Tuning a nanobody against an EfeO-type cupredoxin-like domain

The target, an EfeO-type cupredoxin-like domain-containing protein from Methylocystis echinoides: MCDPAAASTTVVIEKFAFSPAEISAPVGARILFLNRDQAPHAVVGENVNGEVFHSQEHIEEDGTYSVELTTPGEIEFHCGVHSAMKGRITVSK

The starting nanobody: EVQLVESGGGVVQPGGSLRLSCVASRITVSTSFMAWYRQTPGNQRDWLATINDVGGTQYADSVKGRFTVSRDNAKNTVYLQMNSLRPEDTALYYCRDLLSSYWGQGTLVTVSS

The two are predicted to dock like this:
């Protein structure tokens, strides 16, 4: 019961930050990024083996990007446009 | 094309409650990320709440504790229960499917005495 209701999540991008910035979800969960800033953003995620997801170059205002989690482990993600914006996903089996 | 039809808007006094409905076609709400937004004239649409593909919910701070998003999968419908309404909640309320990015037409909520 690692909890389907807590598995998938929406990450709101607002004021140049990810909310939540720290996520735990099992394999099979979907993470959806929603840009609420007027400035465009991008999301790039990497694990120990390299890049595992990369959004379109510009997620525009009200734009979205989603990814299904397929590999257990830690993913560090950041904005490809504003590299100080960071977050982390812990993917469980 | 995805169709989202909101209803349930109206005029209510401060402190009152309303339930909005969003009936979806050509998508299945239980496997999508469904969201509620609102908009006042001259401003961008504000995200309020999401119910995700596994039933998890998330809320903007401005409505947390007062608004509840839910769904009825058999009716392919998403709801927004709005309690303790305030004049600043007056807005056009939209349903949105975040995976396809389609919007509904909106339903107007007016909170005034």
């Amino acid at each position: 019961m690692c909890d389907p209701a807590a598995a998938s999540t929406t990450v709101v991008i607002e004021k140049f930050a990810f909310s939540p910035a720290e996520i735990s979800a099992p394999v099979g969960a979907r993470i959806l990024f929603l840009n609420r800033d007027q400035a465009p953003h991008a999301v790039v995620g990497e694990n120990v083996n390299g890049e595992v997801f990369h959004s379109q170059e510009h997620i525009e205002e009200d734009g979205t990007y989603s990814v299904e989690l397929t590999t257990p482990g830690e993913i560090e993600f950041h904005c490809g446009v504003h590299s100080a914006m960071k977050g982390r996903i812990t993917v469980s089996k | 094309e995805v169709q989202l039809v909101e209803s349930g808007g109206g005029v209510v006094q401060p402190g009152g409650s309303l339930r909005l409905s969003c009936v979806a076609s050509r998508i299945t709400v239980s496997t999508s990320f469904m969201a509620w937004y609102r908009q006042t004239p001259g401003n961008q649409r504000d995200w309020l709440a999401t119910i995700n593909d596994v039933g998890g919910t998330q809320y903007a701070d401005s409505v947390k504790g007062r608004f509840t998003v839910s769904r009825d999968n058999a009716k392919n419908t998403v709801y927004l229960q709005m309690n303790s309404l305030r004049p600043e909640d007056t807005a056009l309320y939209y349903c949105r499917d975040l995976l396809s990015s389609y919007w509904g037409q909106g339903t107007l909520v007016t909170v005034s005495s």

The site is a strand surface running through target T9 to V12, R30, L32, L34, D62 and T64, bordered by helical A5 and loop residues S8 and R36. The binder meets it with F33 from CDR1, CDR2 residues between N52 and Q58, and R96, L98 and L99 from CDR3. In the framework, W47 packs on target V12, L34 and R36, and D46 forms a salt bridge with R36. Numbering is sequential along each chain. All structures and binding effects here are computed, and only experiments could confirm them.

Changes are always to the binder, and each mutant is compared with the working design, the best so far.

The first mutant is L99→I + S101→R. L99 packs on target R30 and L32, while S101 grazes T64. Predicted affinity is higher, and this becomes the working design. I99 keeps the contact with L32, and R101 hydrogen-bonds to the backbone and side chain of T64. Arginine's reach may help, though the two changes cannot be separated.

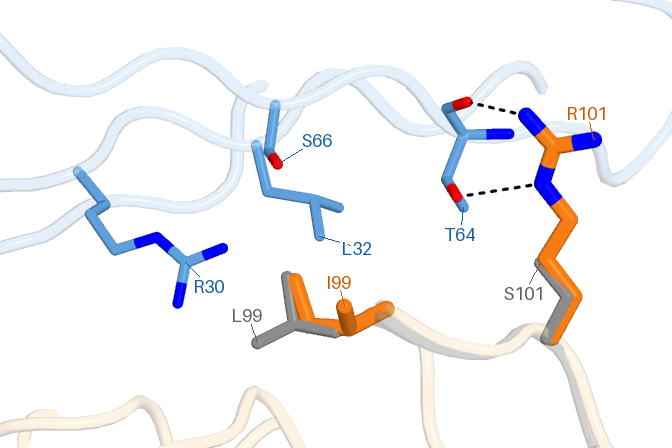
L99→I + S101→R near target R30, L32 and T64, with old side chains gray, new ones orange and target residues blue. Here and below, any dashes link polar atoms that lie close in one sampled model; the description keeps to bonds found in a majority of the models.

In F33→T + V54→M + Q58→E, F33 starts against target S8, T9, R30 and L32, V54 brushes A7 and S8, and Q58 packs on and hydrogen-bonds to T10. The mutant comes out far behind in the prediction, with no reliable placement on the target. Threonine probably cannot cover the surface that the ring does.

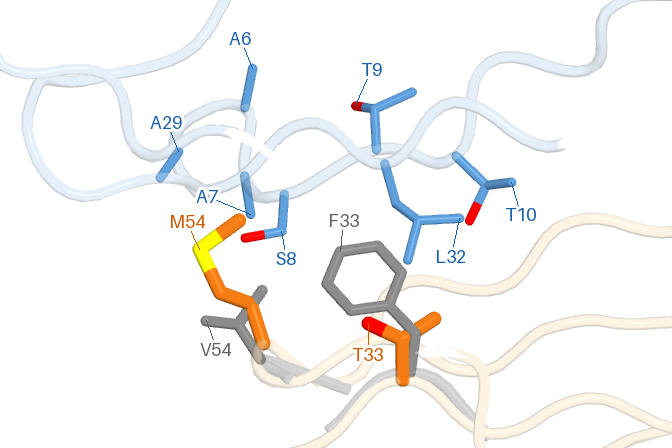
F33→T and V54→M near target S8, T9 and L32, laid onto the earlier design's pose.

Next comes F33→Q + T50→N + R96→L. Besides the ring, this replaces T50, which lightly touches target T10, and R96, which hydrogen-bonds to the backbone of D62. Predicted affinity is much lower and the binding mode uncertain. Glutamine is a polar substitute for a packing residue, and leucine's side chain cannot donate a hydrogen bond; either could matter.

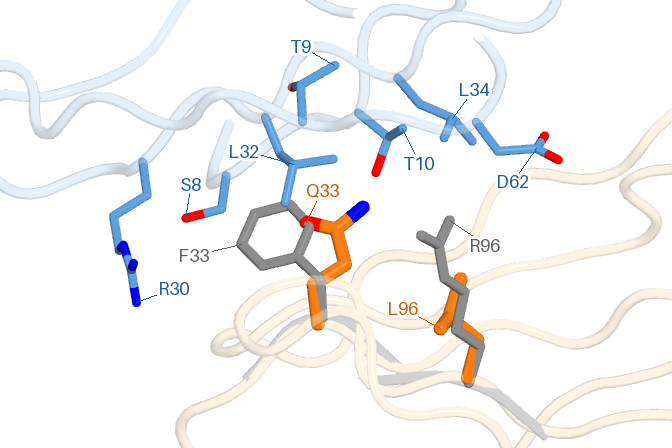
F33→Q and R96→L near target R30, L32 and D62, laid onto the earlier design's pose.

N52→M + V54→M + I99→Y alters N52, which packs on target S8 and bonds to its backbone, along with the light contact of V54 and the packing of I99 on L32. The set is predicted to impair binding severely, and no dependable complex emerges. All three replacements are larger, which suggests crowding.

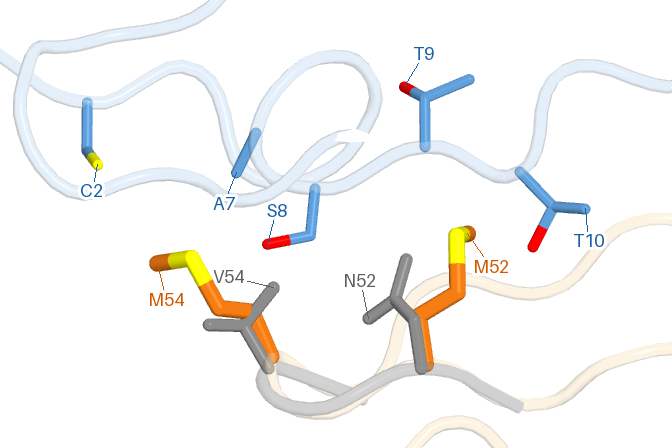
N52→M and V54→M near target A7, S8 and T9.

F33→I + D53→T + L98→W revisits the ring and adds two positions. D53 hydrogen-bonds to target S8, while L98 packs on L32 and T64 and bonds to T64 through its backbone. The mutant falls far behind in the prediction, its position unresolved. Hydrophobic character alone may not suffice around L32, since both replacements there differ in shape.

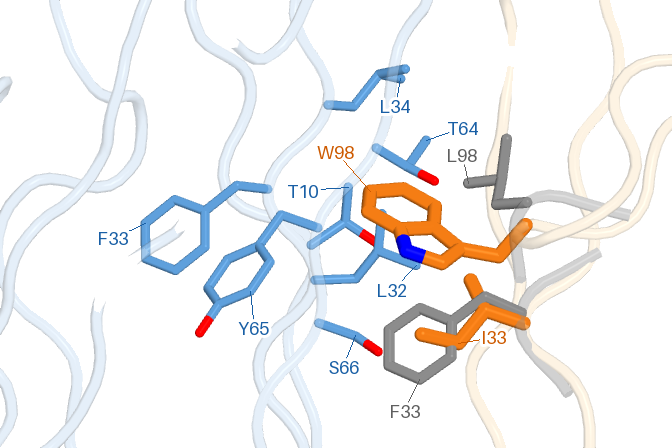
L98→W and F33→I near target L32 and T64, laid onto the earlier design's pose.

N52→D + Q58→H + R96→K exchanges polar residues that bond to the target backbone at S8, T10 and D62, respectively. These changes are predicted to diminish binding sharply, leaving no trustworthy contacts. Backbone bonds demand precise geometry, which even similar side chains may miss.

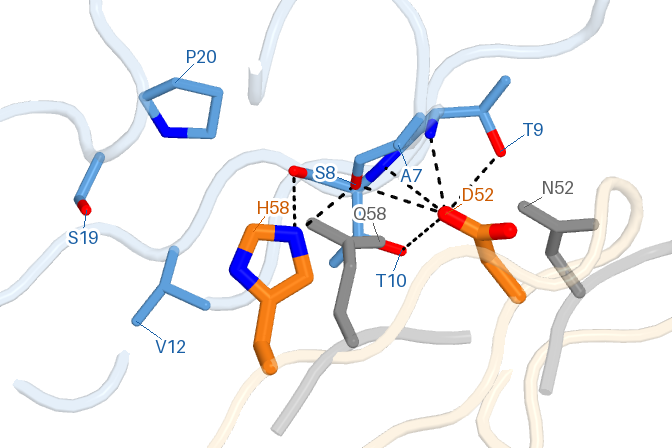
Q58→H and N52→D near target S8 and T10.

In T50→M + V54→F + R101→K, the first two residues only skim target T10 and the A7–S8 stretch, while R101 bonds to T64. Predicted affinity is far lower, and the nanobody finds no convincing orientation. A light contact need not mean there is room for a bigger side chain.

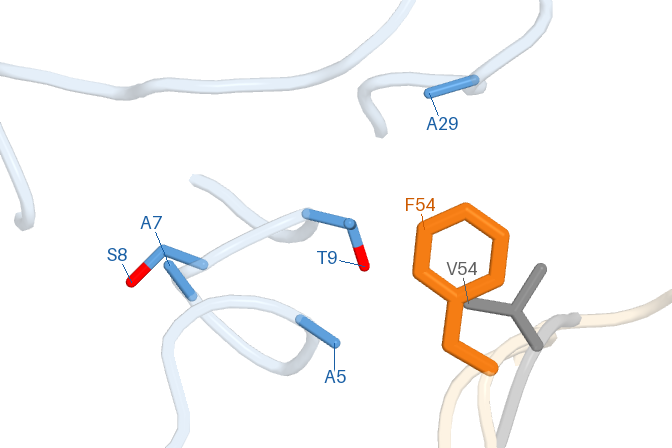
V54→F near target A5, A7 and S8.

T31→R + N52→T + V54→G changes T31, which has no steady contact, and the two residues beside target S8. The mutant comes out ahead in the prediction and becomes the working design. The R31 backbone bonds to target R30, T52 packs on S8 without the old hydrogen bond, and G54 makes a backbone-to-backbone bond with A5. Binder D53 also gains a salt bridge with R30. Glycine may let CDR2 settle closer, although no change is tested alone.

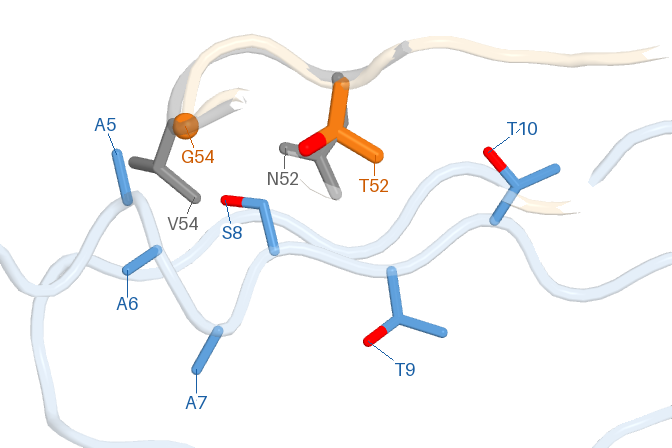
N52→T and V54→G near target A5 and S8.

Q58→Y + I99→V replaces the glutamine bonded to target T10 and the isoleucine resting on L32. The pair is predicted to impair binding greatly, and the interface cannot be assigned with confidence. A rigid ring may not reproduce the amide's bonds, and valine may fall short of L32.

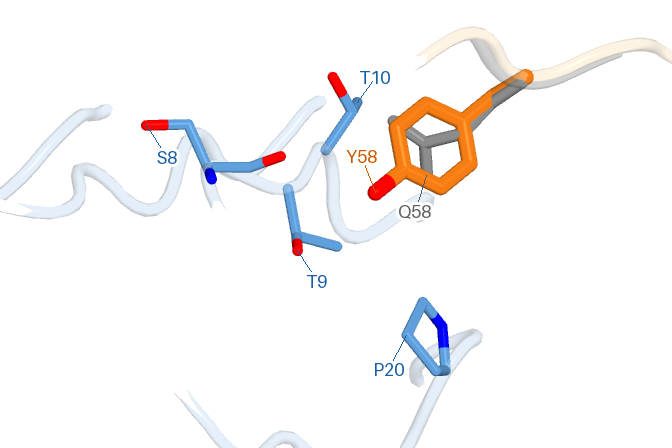
Q58→Y near target T10 and P20, laid onto the earlier design's pose.

With T50→Q + D53→Y, the residues at stake are T50, just touching target T10, and D53, which links S8 and R30. Predicted affinity is much lower, with no settled binding mode. Tyrosine lacks the charge for the salt bridge, a plausible part of the cost.

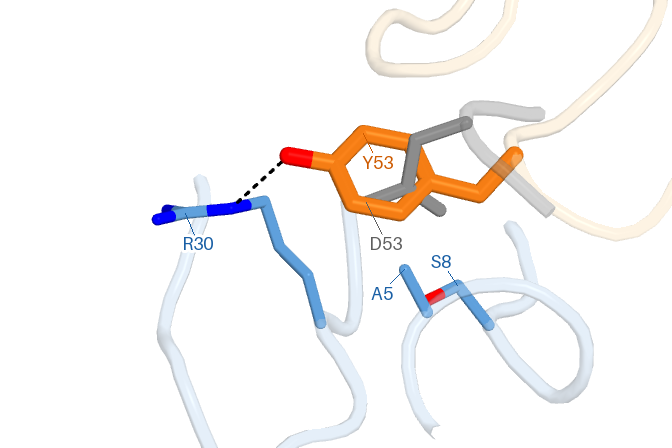
D53→Y near target A5, S8 and R30.

F33→M + R96→W + R101→K changes the ring over target L32 and the arginines bonded to D62 and T64. This mutant lands far behind in the prediction and has no reliable pose. Flexible methionine may pack less well than a flat ring, and tryptophan is an awkward stand-in for arginine.

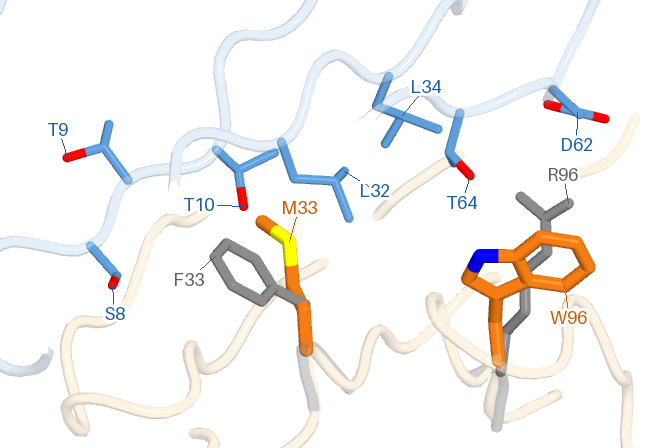
F33→M and R96→W near target L32 and D62, laid onto the earlier design's pose.

T50→R + D53→E + R96→K involves the light touch on target T10, the links to S8 and R30, and the bond to D62. It is predicted to diminish binding heavily, and the placement is doubtful. Charge is conserved at 53 and 96, so geometry may matter there, or the long arginine at 50 may simply not fit.

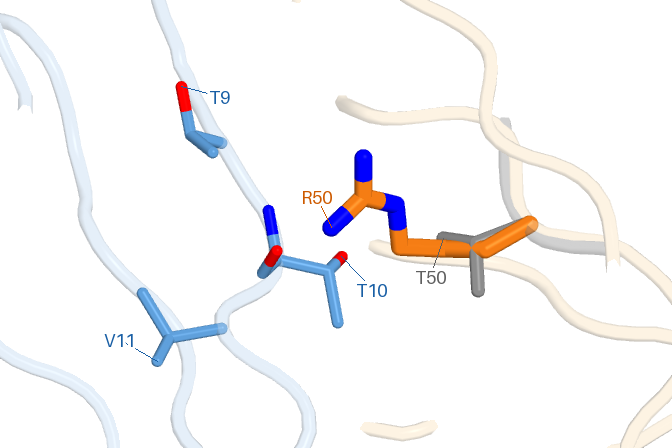
T50→R near target T9, T10 and V11, laid onto the earlier design's pose.

In V29→I + S32→Q + R101→S, neither CDR1 residue has a steady contact, whereas R101 bonds to target T64. The combination is predicted to improve binding and is carried forward. Q32 grazes target R30, while I29 and S101 make no lasting contact. Binder T50 now packs on T10, and T52 takes up the T9 contact that F33 loses, but R31 lies near the like charge of target R30. These contacts do not clearly explain the gain, though they show that the bonds from R101 are dispensable here.

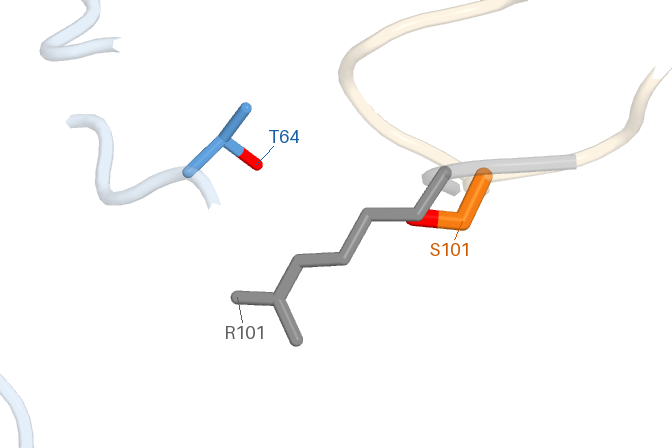
R101→S beside target T64.

R31→G + Q58→E + L98→G alters R31, whose backbone bonds to target R30, Q58, now bonded to the backbone of S19, and L98, on L32 and T64. Predicted affinity is far lower, and no credible complex forms. Any relief of charge repulsion at 31 is apparently outweighed, perhaps by the loss of leucine's packing or glutamine's donor group.

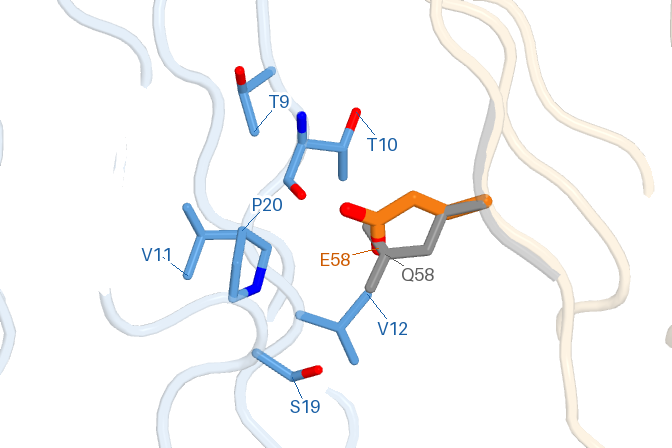
Q58→E near target T10 and S19, laid onto the earlier design's pose.

F33→L + T52→I + L98→S changes three packing residues: F33 on target S8, R30 and L32, T52 on S8 and T9, and L98 on L32 and T64. The mutant trails badly in the prediction, with its contacts undefined. Shrinking both 33 and 98 probably leaves L32 poorly covered.

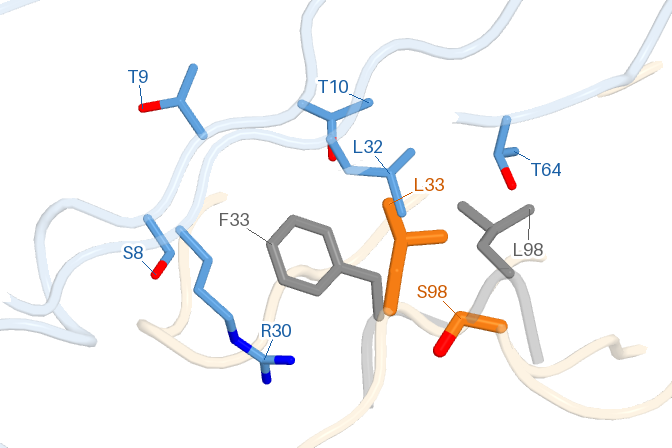
F33→L and L98→S near target R30, L32 and T64, laid onto the earlier design's pose.

F33→Y + D53→N + G54→T modifies the same ring, the aspartate linking target S8 and R30, and the glycine bonded to A5. It is predicted to impair binding severely, and the pose is uncertain. Modest as the changes look, they add a hydroxyl to a packed ring, remove the salt bridge's charge and restrict the loop backbone, any of which could be responsible.

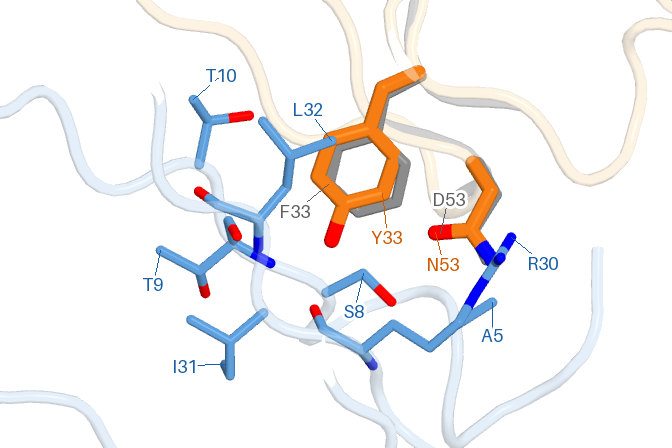
F33→Y and D53→N near target S8, R30 and L32, laid onto the earlier design's pose.

The best design overall carries V29→I + T31→R + S32→Q + N52→T + V54→G + L99→I, with position 101 back to serine. It comes out far ahead of the start in the prediction, and its modelled interface is confident.

Its sequence: EVQLVESGGGVVQPGGSLRLSCVASRITISRQFMAWYRQTPGNQRDWLATITDGGGTQYADSVKGRFTVSRDNAKNTVYLQMNSLRPEDTALYYCRDLISSYWGQGTLVTVSS

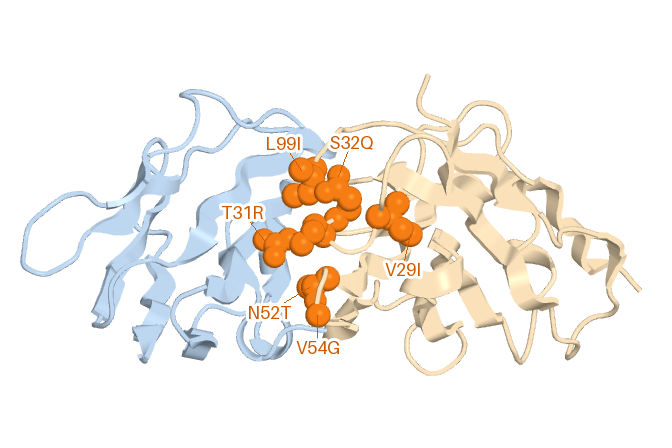
The final complex, with the target pale blue, the binder pale orange and side chains that differ from the start as orange spheres.

The predictions favor a binder that covers target L32 with closely fitted hydrophobic side chains: phenylalanine at 33, leucine at 98 and isoleucine at 99. Binder W47, never varied, packs on target V12, L34 and R36. Along target A5 to T10, they favor small CDR2 residues, with threonines at 50 and 52, glycine at 54, and an aspartate at 53 that bridges S8 and R30. Glutamine at 58 and arginine at 96 supply hydrogen bonds to the target backbone at S19 and D62, while 101 needs no contact.

The predictions argue against bulk at binder positions 50 and 52 to 54, and against replacing F33, D53, Q58, R96 or L98, even with similar residues. Because every mutant combines changes, these preferences are inferred from groups and remain unproven for any single position.